Nanobody variants against the XerC core-binding domain

The target is the core-binding domain of XerC, a tyrosine recombinase from Bradyrhizobium diazoefficiens.

Target sequence: PSIAQEMTRWLSHLGAERRLSPKTLEAYGRDLRQCLDFLCNHWGERVTLKRFAALEATDVRAFMAMRRADDIAGRSLMRALAGLRSFGRFLE

The binder is a nanobody (VHH) of 119 residues.

Starting sequence: EVQLVESGGGVVQPGGSLRLSCAASGSTFGFYDFYWYRQAAGIERELIATINVAGDTNYVDSVKGRFTISRDNSENTMYLQMNSLRAEDTGLYYCAAKDAFSGSDRLYWGQGTLVTVSS

Computed backbone of the complex, before any changes:
Amino acid sequence: PSIAQEMTRWLSHLGAERRLSPKTLEAYGRDLRQCLDFLCNHWGERVTLKRFAALEATDVRAFMAMRRADDIAGRSLMRALAGLRSFGRFLE
Amino acid sequence: EVQLVESGGGVVQPGGSLRLSCAASGSTFGFYDFYWYRQAAGIERELIATINVAGDTNYVDSVKGRFTISRDNSENTMYLQMNSLRAEDTGLYYCAAKDAFSGSDRLYWGQGTLVTVSS
Repeated sequence: PSIAQEMTRWLSHLGAERRLSPKTLEAYGRDLRQCLDFLCNHWGERVTLKRFAALEATDVRAFMAMRRADDIAGRSLMRALAGLRSFGRFLE
Repeated sequence: EVQLVESGGGVVQPGGSLRLSCAASGSTFGFYDFYWYRQAAGIERELIATINVAGDTNYVDSVKGRFTISRDNSENTMYLQMNSLRAEDTGLYYCAAKDAFSGSDRLYWGQGTLVTVSS
């Protein structure tokens, strides 16, 4: 399955089994989509499930630096990181 | 930003078949939900078929059993197979796309391809 298909499964799981609100699910999806765009540019290659599984702390720090440079509010950054962590746990 | 180009329209007799294509460029195809709309003369544009990222499909009653929407992520192309065509199916057919994860309801539109069902 593609990473986009796993994102769909992840959000469905959060809504059905973890009972997150529709607004929270939308925000998580948006945050992760933006993170994947960043990673694609950061790595210079398409973000596959295999490549995402190799995500390292330096990649996450680069994402955080990009979000701060774009003047993103602190709550928005913390939400994006929570979503990223949640998706990572979902994938194993 | 995704750009969409439809193709495959033409003139066909009632009962005939056509396959429409919607080629996408400029963005990652796999993150988009896709739609087919049609517009007959003097009528508002009508949604007729949908396919989401997961491949789930939906159709309006007037086309169920006759039309099939599909997607090929490796070719960045979405299709509409139209069988058992009727005069009432005549119109401009538009593909549309929405980023399933952006949080926006914005639709990106193709230019349309004409289907004429005429004896």

Both chains are numbered sequentially, with no antibody numbering scheme. The site on the target is mostly helical, with I3, A4, Q5, M7, T8 and L11 in one stretch and E26, G29, R30, R33, L36, D37 and C40 in another. Loop residues S2, E45 and R46 complete it.

In the starting design, binder F31 in CDR1 rests against target I3, A4, R33 and L36, and V53 in CDR2 meets target A4 and Q5. From CDR3, F101 lies against target A4, M7, L11 and R33, while D99 forms a salt bridge with that same arginine. All structures and outcomes here are computational predictions, untested by experiment. Each trial mutates the current lead, the best design up to that point, and is compared with it.

Trial 1, F31H+F101H, is predicted to be strongly deleterious. The variant cannot be placed on the target with confidence. Both phenylalanines cover largely nonpolar surface, and the smaller, more polar histidine ring probably suits that surface less well.

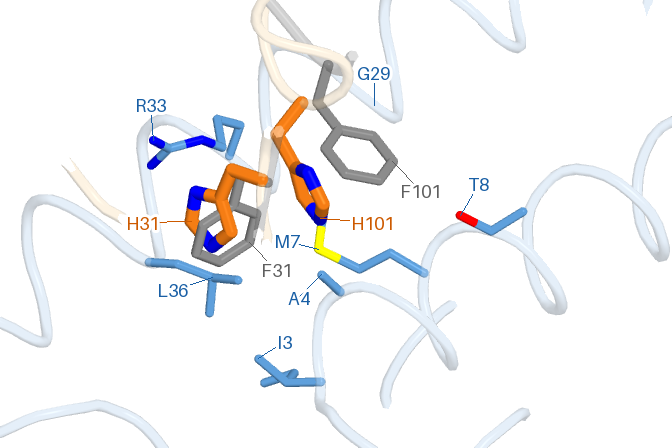
F31H+F101H laid onto the earlier pose, with old side chains gray, new ones orange and target residues, including I3, M7, R33 and L36, blue. Only one of the repeated predictions is pictured each time, with dashes for its possible hydrogen bonds; only those that persist from model to model count as bonds in the text.

With T28F+F31L in trial 2, predicted affinity is much lower. No reliable pose emerges. Binder T28 only grazes target R33, so it has little contact to lose, but a phenyl ring may be hard to fit there. Leucine keeps position 31 hydrophobic while giving up the flat aromatic face.

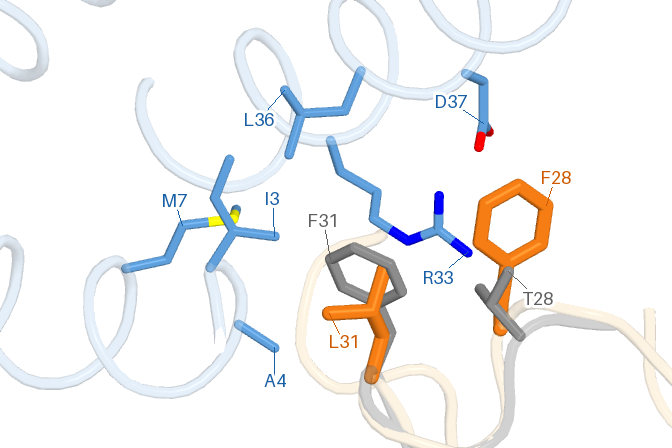
T28F+F31L laid onto the earlier pose, beside target I3, A4, R33, L36 and D37.

Trial 3 combines F31W+G103K, and predicted affinity falls sharply. The binding mode is uncertain. Tryptophan may be too large for the space among target I3, A4, R33 and L36. Lysine replaces a glycine that brushes target E26 and could alter the shape of CDR3.

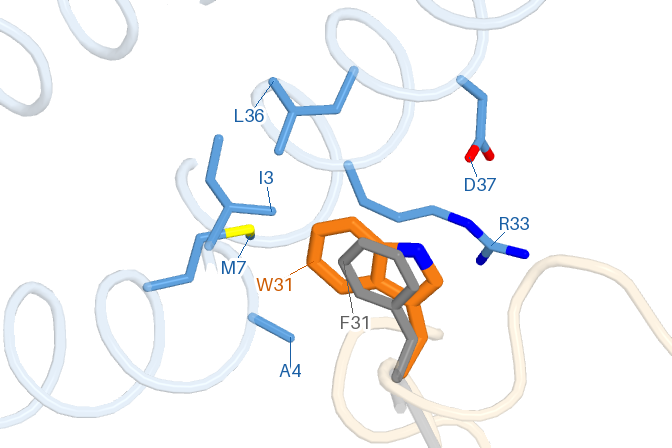
F31W among target I3, A4, M7, R33, L36 and D37.

In trial 4, F31Y+F101Y is predicted to be highly deleterious. Although each ring gains only a hydroxyl, the modelled complex is no longer dependable. A plausible reason is the cost of burying a polar group at one or both positions. The starting design remains the current lead.

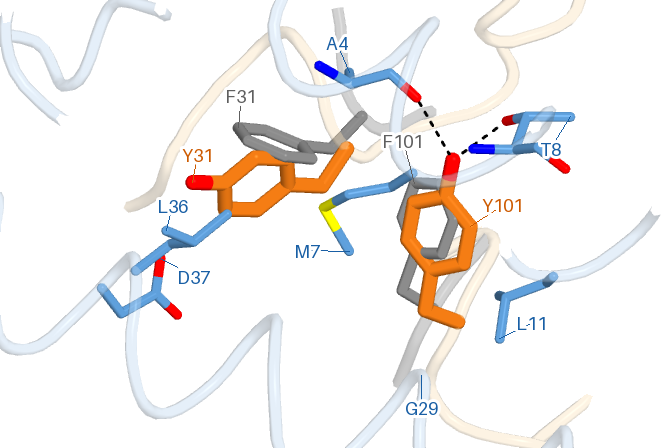
F31Y+F101Y with target A4, M7, T8, L11 and L36.

Trial 5, S27N+T28M, gives higher predicted affinity and becomes the current lead. Binder S27 has no stable contact, whereas N27 lies against target C40 and R46. M28 reaches along target R33 and onto C40, well beyond threonine's light touch. Elsewhere, binder N73 gains a backbone hydrogen bond to target R46, and binder D99 now packs against R33 as well as pairing with its charge. Flexible, nonpolar methionine seems a good match for a cysteine and the aliphatic stem of an arginine, though this trial does not separate the mutations.

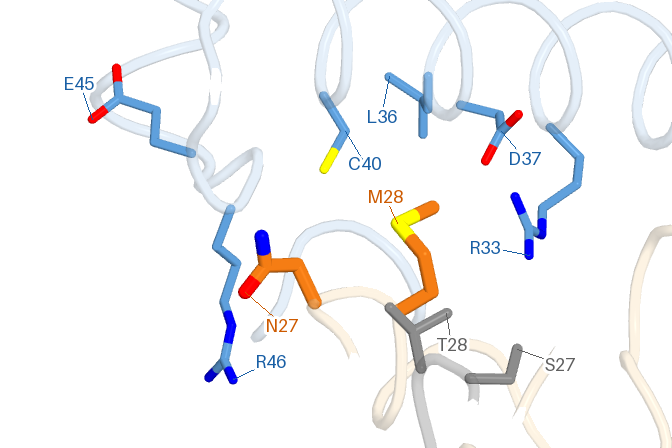
S27N+T28M next to target R33, D37, C40 and R46.

G30D+A54N, in trial 6, is predicted to be beneficial, and both mutations join S27N+T28M in the current lead. Binder G30 and A54 scarcely reach target A4 and Q5, respectively. Their replacements do more: D30 forms a salt bridge with target R46, and N54 sits against target T8. The gain could come from the charge pairing, the added packing or both.

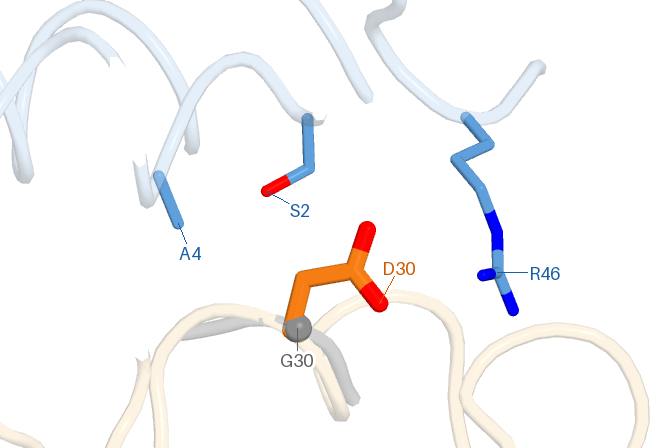
G30D near target S2, A4 and R46.

For D30L+F31E in trial 7, predicted affinity is far lower. There is no trustworthy pose to inspect. Leucine cannot keep the salt bridge to target R46, and glutamate would put a charge where binder F31 now covers target I3, A4, M7, R33 and L36. Despite the arginine, that is mostly a nonpolar setting.

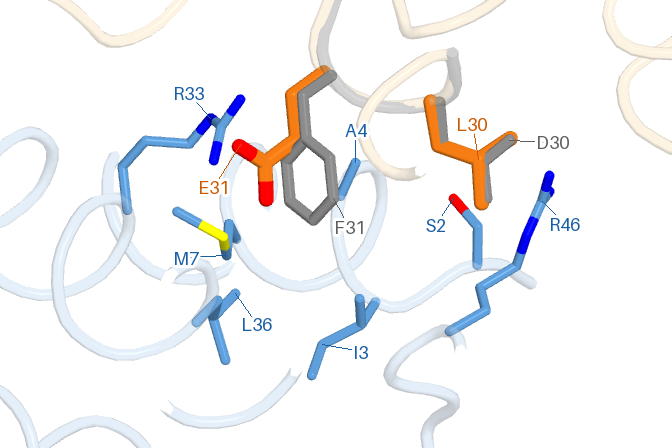
D30L+F31E laid onto the earlier pose, with target I3, M7, R33, L36 and R46.

Trial 8 introduces M28Y+V53Q and is predicted to be strongly deleterious. Binder Y28 keeps methionine's contacts with target R33, D37 and C40 and adds a hydrogen bond to D37. Binder Q53 hydrogen-bonds to target T8 but loses valine's packing against A4 and Q5. New hydrogen bonds must repay the cost of removing water from polar groups, and these may not also make up for the lost packing.

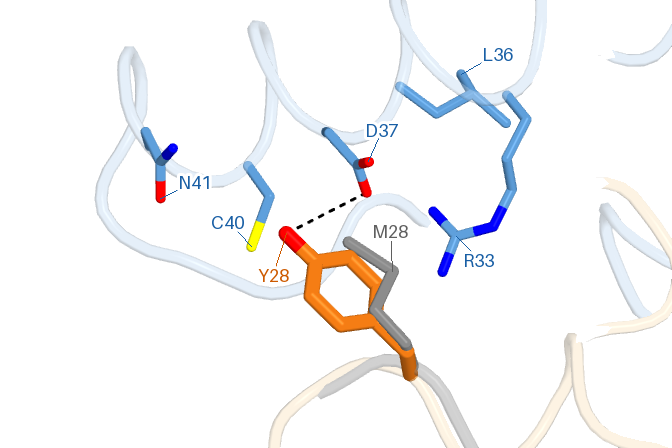
M28Y beside target R33, L36, D37 and C40.

F31R+N54G, in trial 9, greatly lowers predicted affinity. The binder has no well-defined placement. Arginine brings a charge to the nonpolar patch under binder F31, close to the like charge of target R33, and glycine removes the side chain that meets target T8. Either could be costly.

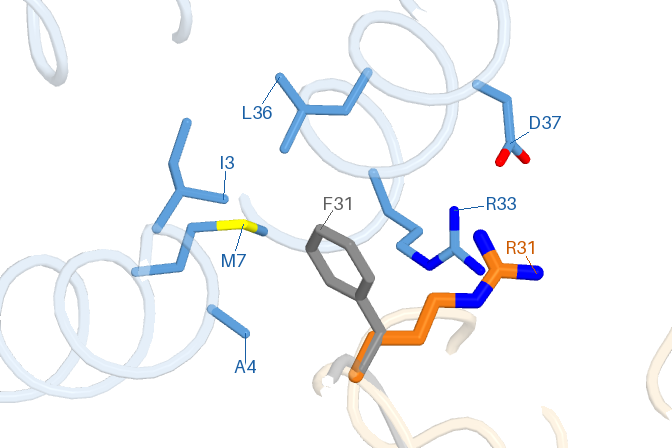
F31R laid onto the earlier pose, among target I3, A4, M7, R33 and L36.

In trial 10, M28Y+V53W gives much lower predicted affinity. The pose shifts: binder Y28 keeps target R33 but trades D37 and C40 for A4 and L36, while position 53 moves from target A4 and Q5 to T8 and L11. Binder D30 leaves its salt bridge for target A4 and Q5, binder F31 loses target I3 and gains T8, and binder N27 loses target C40. The larger rings appear to push the loops out of register.

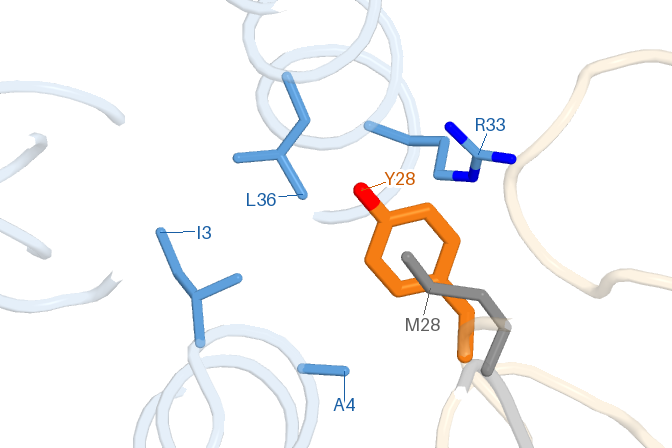
M28Y with target I3, A4, R33 and L36, the old binder laid onto the new pose.

Trial 11, S102R+G103E, is predicted to be deleterious. The original residues only skim target R30 and E26, respectively. Binder R102 forms a salt bridge with target D37 but lies against the positive R33. Binder E103 packs and pairs with target R30 but comes near the negative E26. Because opposite charges are interspersed along this helix, repulsion probably offsets the new attractions.

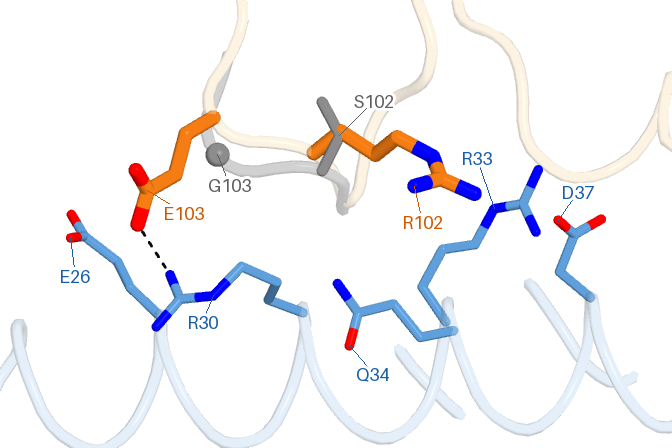
S102R+G103E facing target E26, R30, R33 and D37.

N27S+N52D, in trial 12, is predicted to be neutral and is not carried forward. Binder S27 retains only a faint touch on target C40 and R46, and position 52 has no lasting contact as either residue. Target T8 gains a hydrogen bond from binder N54 and packing from F101, while the salt bridge from binder D30 to target R46 disappears. Either these changes balance or that bridge matters little.

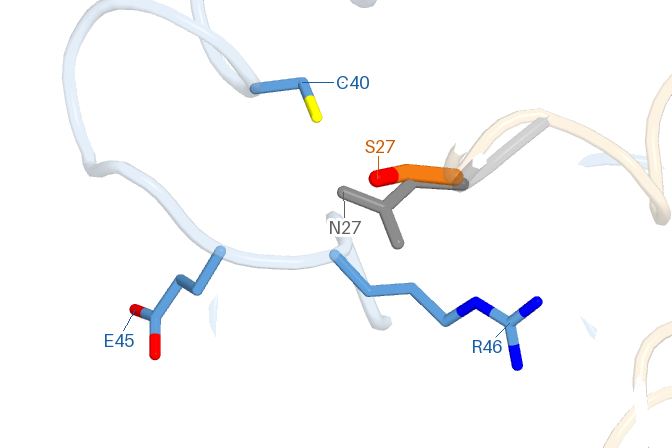
N27S near target C40, E45 and R46.

Trial 13 pairs N27S+S102G and leaves predicted affinity about the same, so the current lead stays. Binder position 27 again loosens from target C40 and R46, and G102 grazes target R30 just as serine does. Neither the N27 nor the S102 side chain seems essential.

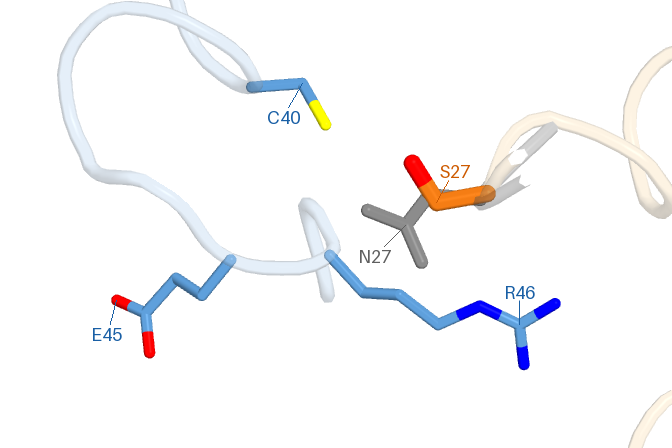
N27S alongside target C40, E45 and R46.

With G26F+S102R in trial 14, the predicted effect is severely deleterious. Binder G26 and S102 make only marginal contact with target R46 and R30, respectively, and the variant yields no credible pose, so contacts do not explain the loss. Strain in CDR1 or the charge conflict seen in trial 11 may contribute.

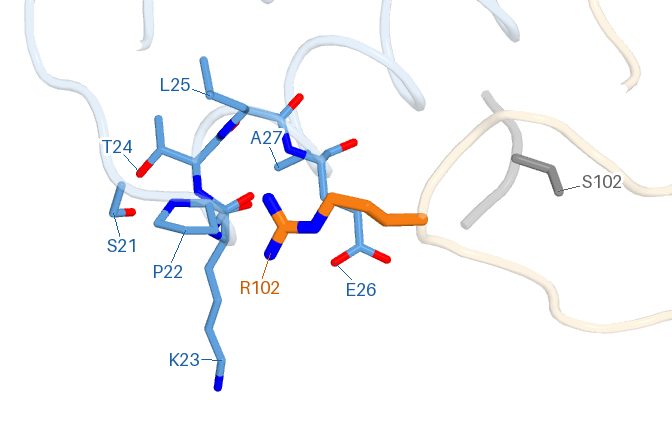
S102R laid onto the earlier pose, with target residues S21 through A27.

Trial 15, N27D+G103K, has far lower predicted affinity. Binder D27 leaves target C40 and R46 for a salt bridge with R33, which also brings it near the negative D37, and binder M28 loses its packing on R33. Binder K103 merely brushes target R30, where glycine brushes E26. The new bridge may come at the expense of a better CDR1 arrangement, though the lysine could also be responsible.

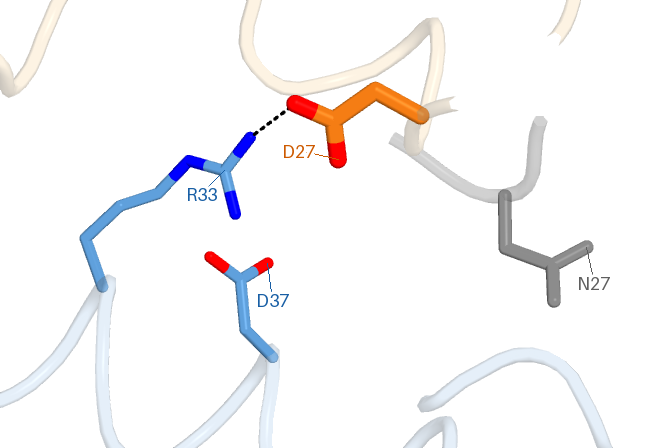
N27D with target R33 and D37, the old binder laid onto the new pose.

In trial 16, M28E+F101V is predicted to be highly deleterious. Its binding mode is unresolved. Glutamate would replace methionine's packing with a negative charge near target D37. Valine is probably too short to span target A4, M7, L11 and R33 as binder F101 does, and the backbone-to-backbone hydrogen bond between F101 and target R30 may depend on that fit.

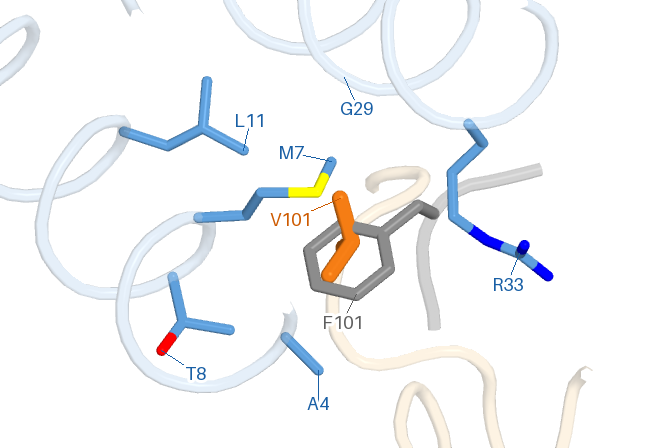
F101V among target A4, M7, L11 and R33.

F31I+D99N, in trial 17, lowers predicted affinity steeply. No convincing complex is obtained. Branched isoleucine is hydrophobic but shaped unlike a phenyl ring, and asparagine keeps aspartate's size without the charge needed for its salt bridge. Both mutations could weaken the hold on target R33.

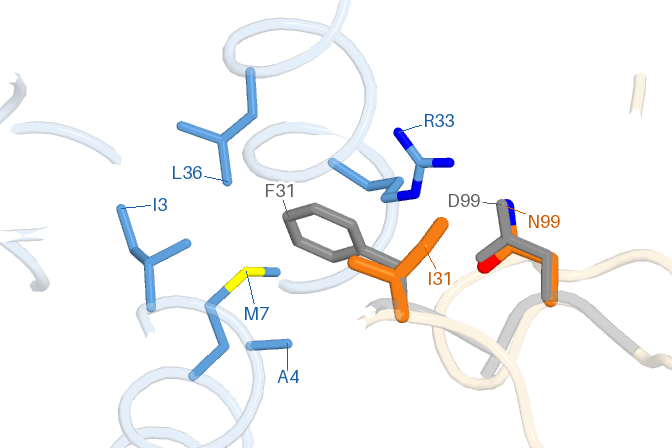
F31I+D99N laid onto the earlier pose, with target I3, A4, M7, R33 and L36.

Trial 18, D30M+G103I, is predicted to be strongly deleterious. The pose is too uncertain to interpret. Methionine cannot form a salt bridge with target R46, but trial 12 loses that bridge with no net penalty, so its loss may not be the whole explanation. Isoleucine in place of the glycine near target E26 might also restrict the CDR3 backbone.

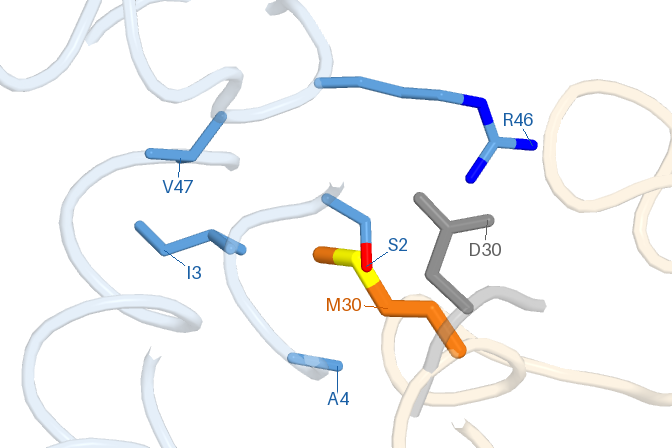
D30M near target S2, I3, A4 and R46.

The best design overall is that of trial 6, carrying S27N+T28M+G30D+A54N. Its predicted affinity is much higher than that of the starting design. Its interface is modelled with moderate confidence and includes a hydrogen bond from binder framework residue N76 to target R46.

Final sequence: EVQLVESGGGVVQPGGSLRLSCAASGNMFDFYDFYWYRQAAGIERELIATINVNGDTNYVDSVKGRFTISRDNSENTMYLQMNSLRAEDTGLYYCAAKDAFSGSDRLYWGQGTLVTVSS

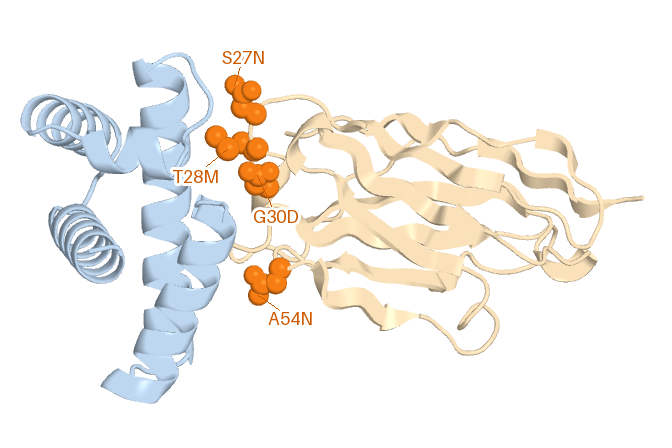
The whole final complex, with the target pale blue, the binder pale orange and the side chains of S27N+T28M+G30D+A54N as orange spheres.

Against this target, the predictions favor phenylalanines at binder positions 31 and 101 over the nonpolar surface of target I3, A4, M7, L11 and L36, with binder D99 paired to target R33. Every variant altering one of these three binder residues has much lower predicted affinity, although none changes it alone. Around this core, the favored binder residues are a flexible hydrophobic methionine at 28, a compact valine at 53, an aspartate at 30 facing target R46 and an asparagine at 54 against target T8. There is more latitude at binder positions 27, 52 and 102, where serine, aspartate and glycine, respectively, appear tolerated.

The predictions disfavor polar, charged or reshaped replacements for the two phenylalanines, large rings at binder position 28 or 53, and replacement of binder G103, all on the evidence of paired mutations. They also argue for caution with new charges along target E26, R30, R33 and D37, where a side chain that finds a salt bridge partner tends to meet a like charge as well.